Recognition of a rubredoxin by an antibody Fv

The target was a rubredoxin from Pseudomonadota, a member of a family of small proteins that hold iron through cysteine side chains.

Target sequence: MGQPRFEGSYLGDRARLPDGARLECKICWWVYDPAEGDPVWQIEPGTPFTALPAHWRCPQCDGAADQFMVLGEDAA

Starting Fv: VH: QVQLVQSGAEVKKPGASVKVSCKASGYTSNARMMHWVRQAPGQGLEWMGYINFTNGYSKYAQNFQDRVTMTRDTSISTAYMELSRLRSDDTAVYYCARKGGGGDPSHFAYWGQGTTVTVSS VL: DIVMSQSPSSLSASVGDRVTITCKSSQSLYDPELDINFLAWYQQKPGKSPKLLIYWGSNRASGVPDRFSGSGSGTDFTLTISSLQPEDFATYYCQQNIDLATFGQGTKLEIK

This is the structural model for those sequences.
Amino acid sequence: MGQPRFEGSYLGDRARLPDGARLECKICWWVYDPAEGDPVWQIEPGTPFTALPAHWRCPQCDGAADQFMVLGEDAA
Amino acid sequence: QVQLVQSGAEVKKPGASVKVSCKASGYTSNARMMHWVRQAPGQGLEWMGYINFTNGYSKYAQNFQDRVTMTRDTSISTAYMELSRLRSDDTAVYYCARKGGGGDPSHFAYWGQGTTVTVSS
Amino acid sequence: DIVMSQSPSSLSASVGDRVTITCKSSQSLYDPELDINFLAWYQQKPGKSPKLLIYWGSNRASGVPDRFSGSGSGTDFTLTISSLQPEDFATYYCQQNIDLATFGQGTKLEIK
Repeated sequence: MGQPRFEGSYLGDRARLPDGARLECKICWWVYDPAEGDPVWQIEPGTPFTALPAHWRCPQCDGAADQFMVLGEDAA
Repeated sequence: QVQLVQSGAEVKKPGASVKVSCKASGYTSNARMMHWVRQAPGQGLEWMGYINFTNGYSKYAQNFQDRVTMTRDTSISTAYMELSRLRSDDTAVYYCARKGGGGDPSHFAYWGQGTTVTVSS
Repeated sequence: DIVMSQSPSSLSASVGDRVTITCKSSQSLYDPELDINFLAWYQQKPGKSPKLLIYWGSNRASGVPDRFSGSGSGTDFTLTISSLQPEDFATYYCQQNIDLATFGQGTKLEIK
């Protein structure tokens, strides 16, 4: 234990989410990394999480975007 | 049809390293994360960590932080788990596993056949 | 780490029996935002990989017979086999994944 698993949930506060932040799905632990984008949804590298389409879902488990948490090391 | 095929059994001496491979087949869009779980003889299951195929991000269980490295080669759909400074109590079957999609997305729906690693002098 | 404790460690039963296995976690596995308990049950036969039976506390995985059911919430969970079949003799594990992943120590179900 020791380190928090999920830090800095963005849950509706998009203004506080850094553009380079990586986010992890609460359901399946898949990580969205802006540097890599998302080839499944044809999201180009360099796309911030906040710029994802409104209906975007986790490509691994189909979880909604609001189920993603900012990784502890990437928070603020 | 998802299939996870692991490399063959290994016999190692204490202090050595072992690298186990896990090749995924039968899907293209769902081969994004690979987890590793081990099981010592007569014991329960122990989660070791995961790697994200897309970006190489990995997270390890605290007990393995100092000794495990997980990597992948996306061109051959293969994940690797390397455990260093082996001890006799690292003798176990090592599994790769993946979470499901769709109706059962959160827990390990797919497992490799297991790789037996024996550490003995 | 979240500790997962199973009870009993082993049991003997006959074909046709109703069997229950319990699992307790050291912390709640319930996420109120998702309304999900992050608890799964697996079956493992000797020399074989584990097979997912139940996810989210009570949902049967695809292809799992109706005689398997999961119940409970928070810290206390139960796997029930309503009418034991010959192929059900195996070891059963619970597993949390709300904070990394932790398995219970297993429950070995043997034929009487």

The site comprised the strand residues Glu24, Trp29, Trp30 and Val31 and parts of the surrounding loops, including Lys26 to Cys28, Glu36 to Val40 and Pro59 to Asp62. Antibody residues are marked VH or VL, unmarked residues belong to the target, and numbering is sequential along each chain. None of these antibodies was made or assayed, and all structures and binding effects are predictions. The starting Fv, which had no reliable placement on the target, served as the first lead.

1. The mutant VL A101M was disfavored by the calculation relative to the starting Fv. The swap put a long, flexible side chain in place of a methyl group in CDR-L3. Neither antibody could be positioned with confidence, so no contact explained the difference, and the starting Fv remained the current lead.

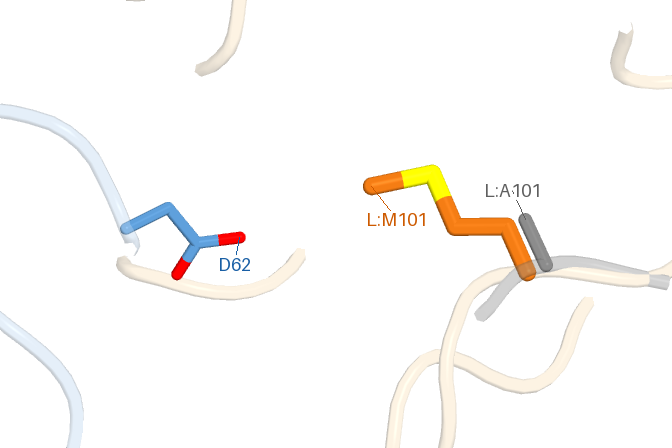
VL A101M near target Asp62, with the earlier binder superimposed on the mutant's pose, the old side chain gray, the new one orange and the target blue. Each close-up shows one of several predicted models, with close polar atoms joined by dashes; the discussion ignores those that don't recur across predictions.

2. VH A31I/R32Y/M33N/T54H was predicted to bind far more tightly and became the current lead. A defined complex now emerged. In CDR-H1, VH Ile31 lay against Val40, Pro59 and Gln60 and hydrogen-bonded through its backbone to Trp30, while VH Tyr32 rested on Gln60. VH Asn33 bonded to the backbone of Trp29 and, through its own backbone, to Gln60. In CDR-H2, VH His54 met Glu36 and Pro39 and bonded to the backbone of Gly37. Nonpolar contact combined with directional bonds to the target's main chain plausibly fixed the orientation, although no single swap could be credited.

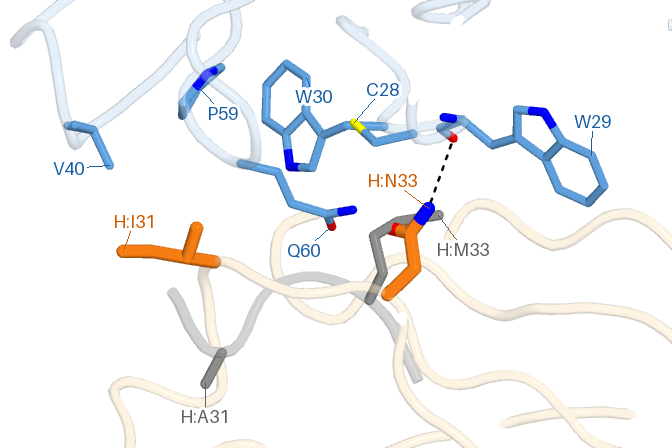
VH M33N and A31I with target Cys28, Trp29, Trp30, Val40, Pro59 and Gln60.

3. VL A101I was expected to be a weaker binder than the current lead. VL Ala101 had only grazed Trp29, whereas isoleucine pressed against it. VH Asn33 gained a hydrogen bond to the backbone of Cys28, but VH Lys99 lost contact with Cys28 and Trp29. The added bulk may have won its contact at a neighbor's expense.

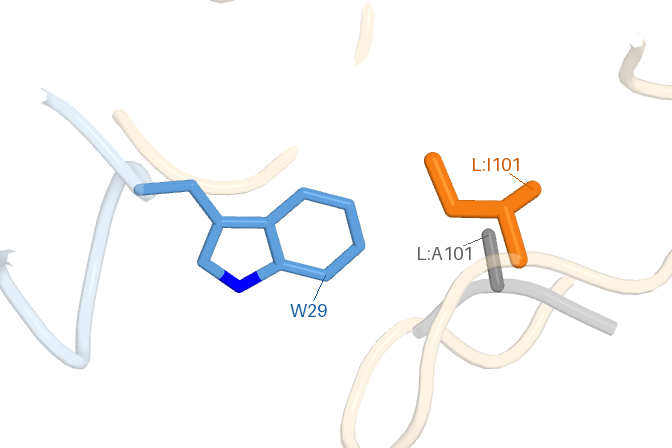
VL A101I beside target Trp29.

4. The calculation strongly disfavored VH Y32L/Y57V combined with VL E33Q/F38I. In the current lead, VH Tyr32 touched Gln60, and VH Tyr57 of CDR-H2 covered Arg22, Val31 and Leu71 while hydrogen-bonding to Glu73. In CDR-L1, VL Glu33 formed a salt bridge with Lys26, and VL Phe38 brushed Lys26 and Ile27. The mutant had no dependable binding mode. Losing the aromatic rings, the charge or both could have been responsible.

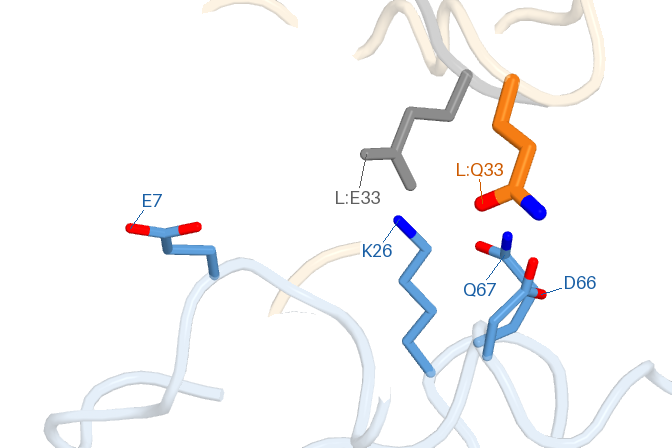
VL E33Q, overlaid on the earlier pose, with target Glu7, Lys26, Asp66 and Gln67.

5. VH Y50V was predicted to bind much more weakly. This CDR-H2 tyrosine had lain against Trp29 and hydrogen-bonded to both Glu24 and the Trp29 backbone. Valine has neither the reach nor the hydroxyl for that role, which probably explained why the mutant could not be placed reliably.

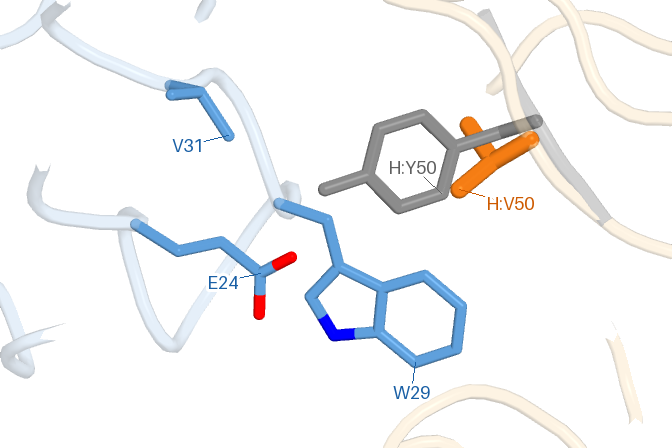
VH Y50V, overlaid on the earlier pose, with target Glu24, Trp29 and Val31.

6. A far weaker binder was expected from VH N55Y. The CDR-H2 asparagine had fitted against Asp33 and Glu36 and formed a hydrogen bond to the backbone of Val31. With tyrosine, the complex became uncertain. A large ring presumably could not reproduce the close approach of a small amide to the main chain.

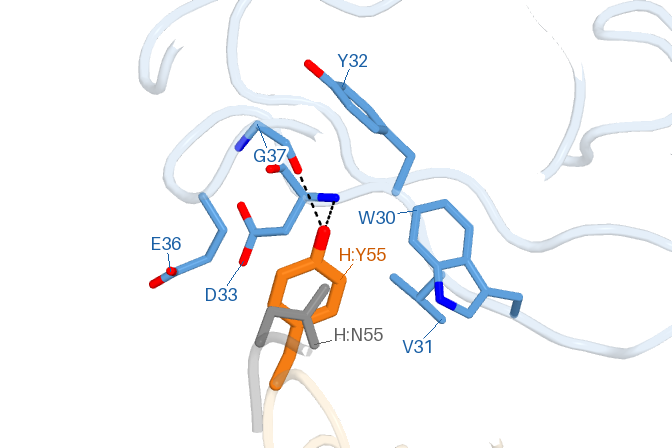
VH N55Y with target Trp30 to Asp33, Glu36 and Gly37.

7. VH N52I/H54I/P105I with VL I98F was heavily disfavored by the calculation. VH Asn52 and VH His54 had bonded to the backbones of Val31 and Gly37, respectively. VH Pro105 in CDR-H3 had contacted Ile27 and Cys61, and VL Ile98 in CDR-L3 had scarcely reached Arg5. No trustworthy pose remained. Isoleucine side chains cannot form hydrogen bonds, a likely liability in CDR-H2, but the effects of the swaps were not separable.

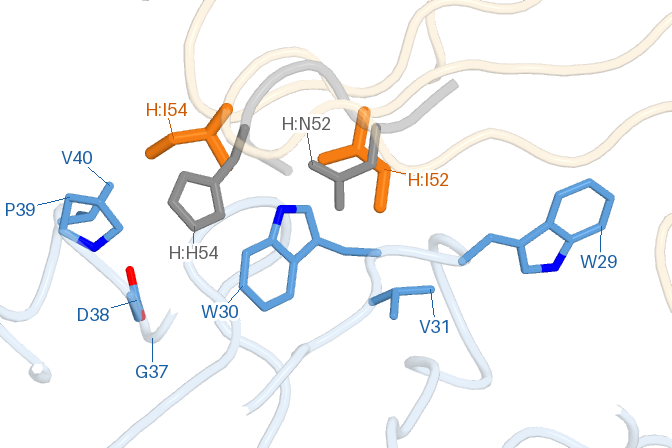
VH H54I and N52I with target Trp29 to Val31 and Gly37 to Val40.

8. With VH Y57K, the Fv was predicted to bind far more weakly. The tyrosine had spanned Arg22, Val31 and Leu71 and bonded to Glu73, whereas the lysine mutant had no settled position. Acidic residues nearby might have seemed to invite a positive charge, but a broad ring apparently suited the patch better, and Arg22 may have repelled the lysine.

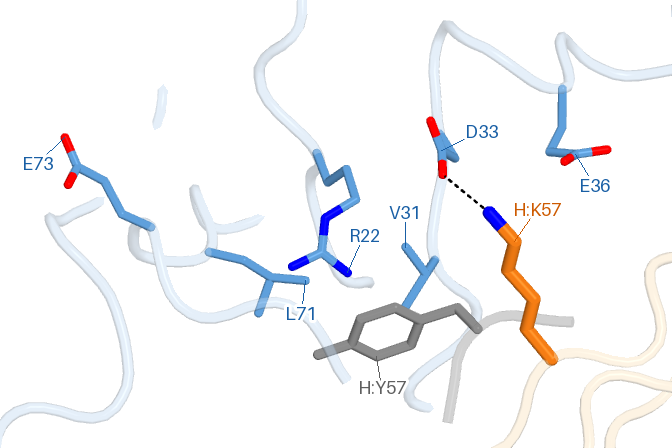
VH Y57K with target Arg22, Val31, Asp33, Glu36, Leu71 and Glu73.

9. VH G102K was favored by the calculation and was carried forward in the current lead. The CDR-H3 glycine had made no consistent contact with the target. Lysine reached Asp62, lay along it and formed a salt bridge. The gain probably came from engaging an acidic loop residue without giving up an existing interaction.

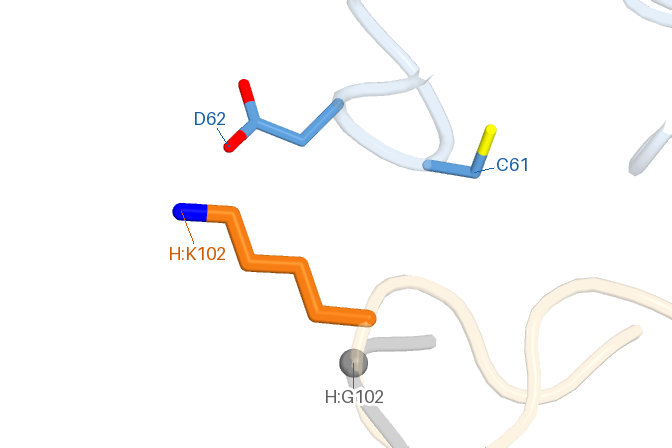
VH G102K beside target Cys61 and Asp62.

10. The mutant VH K59F was expected to be a weaker binder. The CDR-H2 lysine had formed a salt bridge with Glu24, and phenylalanine leaned on Arg5 instead. VH His54 exchanged contact with Glu36 for Trp30, VH Tyr50 lost its bond to the Trp29 backbone, and VH Asn55 parted from Asp33. The new packing seemingly did not repay the lost charge pair and the disturbance along the loop.

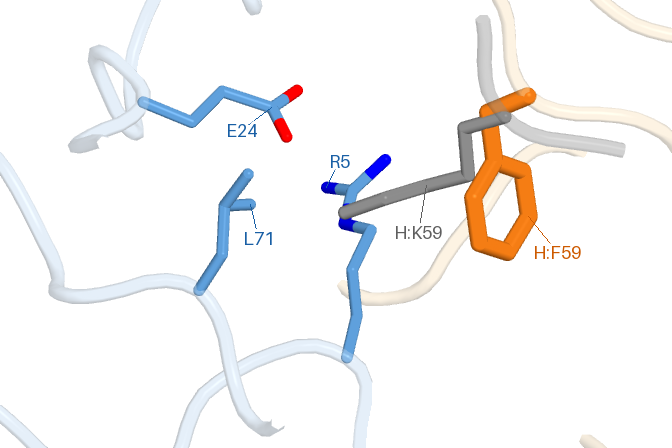
VH K59F with target Arg5, Glu24 and Leu71.

11. Much weaker binding was predicted for VH I31T/Y32S/H54D with VL F38P. The swaps replaced VH Ile31 at Val40, Pro59 and Gln60, VH Tyr32 at Gln60, VH His54 at Glu36, Gly37 and Pro39, and the lightly engaged VL Phe38. The mutant's orientation was unresolved. Reduced nonpolar surface, a new negative charge near Glu36 and a proline in CDR-L1 were all possible causes.

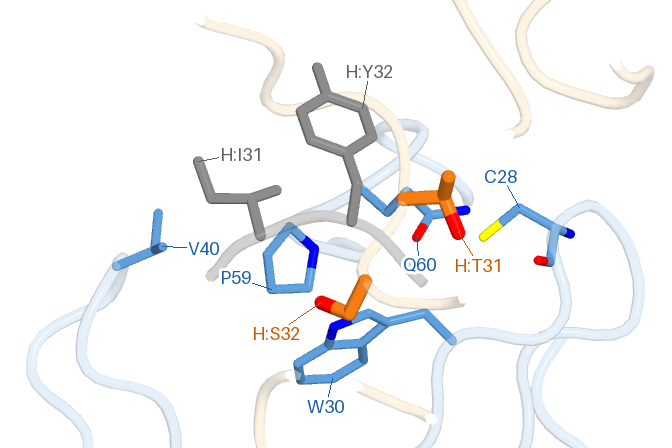
VH I31T and Y32S, overlaid on the earlier pose, with target Cys28, Trp30, Val40, Pro59 and Gln60.

12. VH H35G/Y50K/N55H/Y57E was strongly disfavored by the calculation, and no credible complex resulted. VH His35 of CDR-H1 and VH Tyr50 had both contacted Trp29, while VH Asn55 and VH Tyr57 had engaged Val31 and its surroundings. The result agreed with the single swaps at VH positions 50, 55 and 57, but left the contribution of VH His35 unknown.

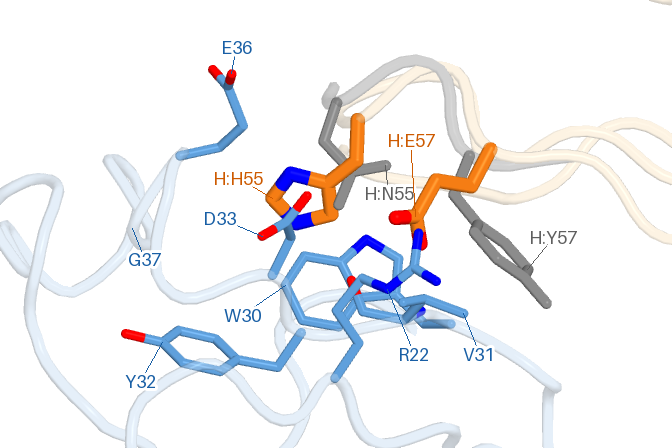
VH N55H and Y57E, overlaid on the earlier pose, with target Arg22, Trp30 to Asp33, Glu36 and Gly37.

13. VH N33Q/N55Y/S106E with VL L100F was expected to be a much weaker binder. VH Asn33, VH Asn55 and the CDR-H3 residue VH Ser106 had bonded to the backbones of Trp29, Val31 and Ile27, respectively, and VL Leu100 in CDR-L3 had skimmed Trp29. Every replacement was larger, and the Fv lost its defined placement. VH N55Y had done as much alone, so little could be inferred about the other swaps.

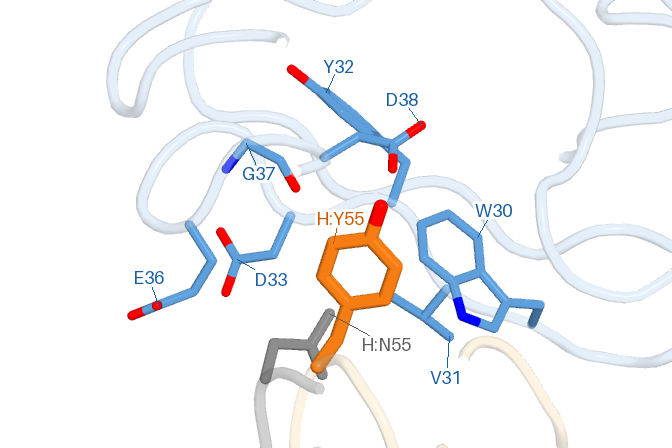
VH N55Y, overlaid on the earlier pose, with target Trp30 to Asp33 and Glu36 to Asp38.

14. VH K99P was predicted to bind more tightly and became the current lead. The CDR-H3 lysine had rested on Cys28 and Trp29, whereas proline met Gln60. VH His107 gained contact with Cys28, VH His54 reached Trp30, and VH Asn33 added a bond to the Cys28 backbone, although VH Pro105 left Ile27 and Cys61. Proline restricts the main chain, so the benefit may have come from a better-seated loop as much as from its own contact.

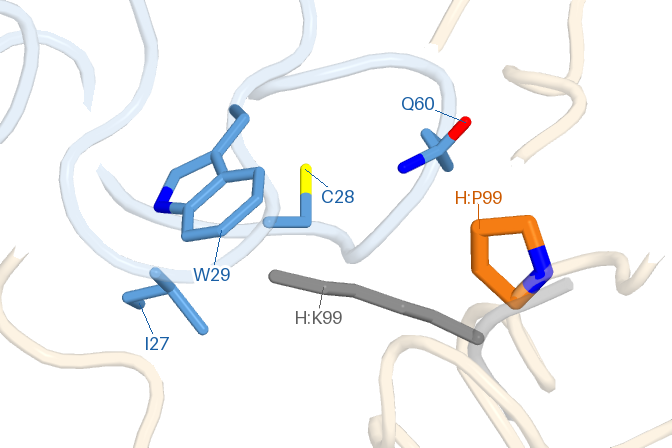
VH K99P with target Ile27, Cys28, Trp29 and Gln60.

15. The calculation disfavored VH Y32T. Both tyrosine and threonine touched Gln60 from CDR-H1, so the pattern of contacts did not explain the result. The ring may simply have covered the glutamine more fully.

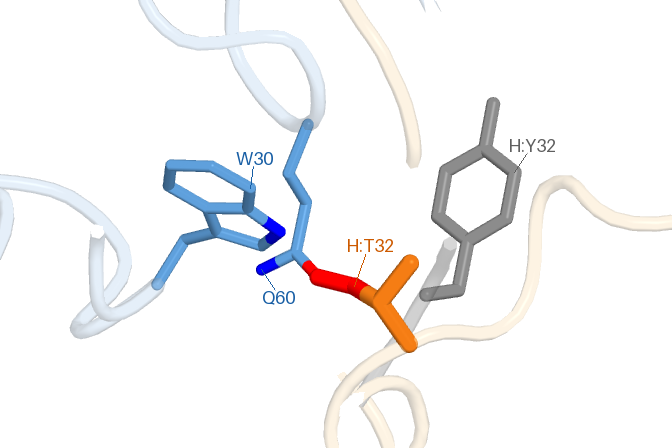
VH Y32T beside target Trp30 and Gln60.

16. VH N52L was predicted to bind more weakly. In the current lead, this CDR-H2 asparagine lay against Trp30 and hydrogen-bonded to the backbone of Val31. Leucine, of similar size, contacted both residues but could not form the bond. Covering a polar backbone group without offering it a partner was the likely cost.

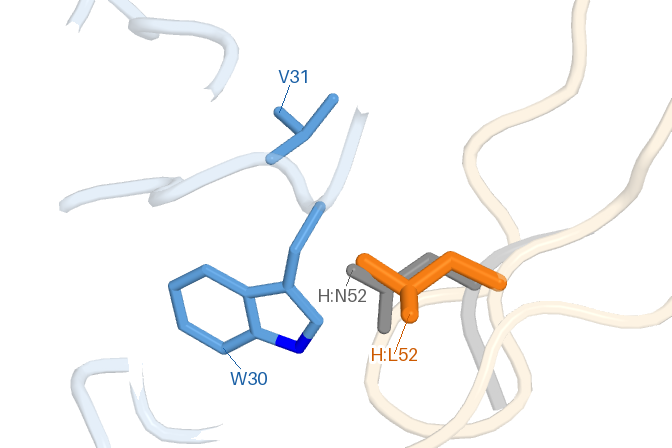
VH N52L beside target Trp30 and Val31.

17. VH Y57M was expected to give a weaker binder. Methionine kept the tyrosine's contacts with Val31 and Leu71 but not Arg22. VH Asn55 gained a hydrogen bond to Asp33, yet both it and VH Asn52 lost their bonds to the Val31 backbone, and the framework residue VH Trp47 drew away from Trp29. The ring therefore appeared to help hold CDR-H2 in register with the target strand.

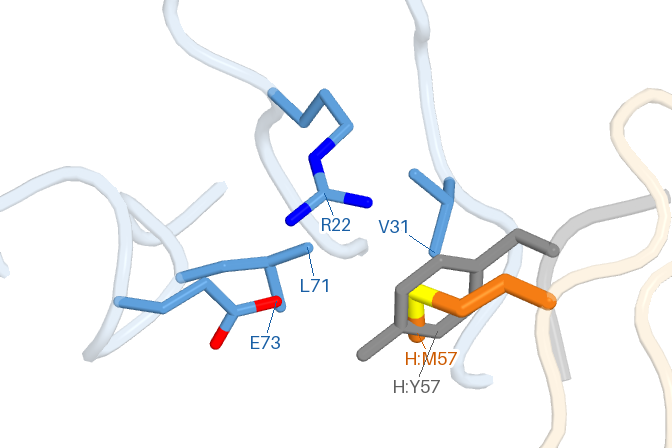
VH Y57M with target Arg22, Val31, Leu71 and Glu73.

The best design overall was mutant 14, which carried VH A31I/R32Y/M33N/T54H/K99P/G102K and an unchanged VL. It was predicted to bind far more tightly than the starting Fv, through a confidently modelled interface.

Final Fv: VH: QVQLVQSGAEVKKPGASVKVSCKASGYTSNIYNMHWVRQAPGQGLEWMGYINFHNGYSKYAQNFQDRVTMTRDTSISTAYMELSRLRSDDTAVYYCARPGGKGDPSHFAYWGQGTTVTVSS VL: DIVMSQSPSSLSASVGDRVTITCKSSQSLYDPELDINFLAWYQQKPGKSPKLLIYWGSNRASGVPDRFSGSGSGTDFTLTISSLQPEDFATYYCQQNIDLATFGQGTKLEIK

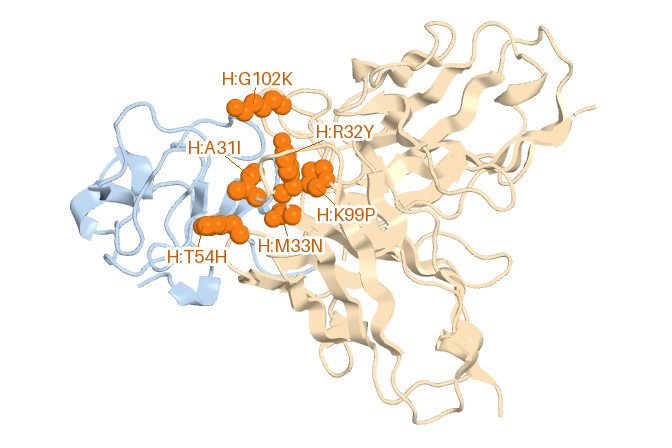
The final complex, with the target pale blue, the Fv pale orange and the side chains that differ from the start as orange spheres.

The predictions favored a binder that surrounded Trp29 and Trp30 while hydrogen-bonding to the target backbone from Cys28 to Val31. Short amides at VH positions 33, 52 and 55 and a tyrosine at VH 50 supplied those bonds. Around them, the preferred design had tyrosine at VH 57 over Arg22, Val31 and Leu71, histidine at VH 54 beside Pro39, and VH Ile31, VH Tyr32 and VH Pro99 about Gln60. The choices at VH 31, 33 and 54 were supported only by combined swaps.

At the edges, the predictions favored complementary charge: VH Lys59 paired with Glu24, and VL Asp31 and VL Glu33 with Lys26. VH Lys102 lay against Cys61 and Asp62, although its salt bridge was absent from the final model. The calculation disfavored replacing the interface tyrosines with smaller or flexible side chains, exchanging backbone-binding asparagines for nonpolar or bulky ones, trading the Glu24 salt bridge for an aromatic contact, and enlarging VL Ala101.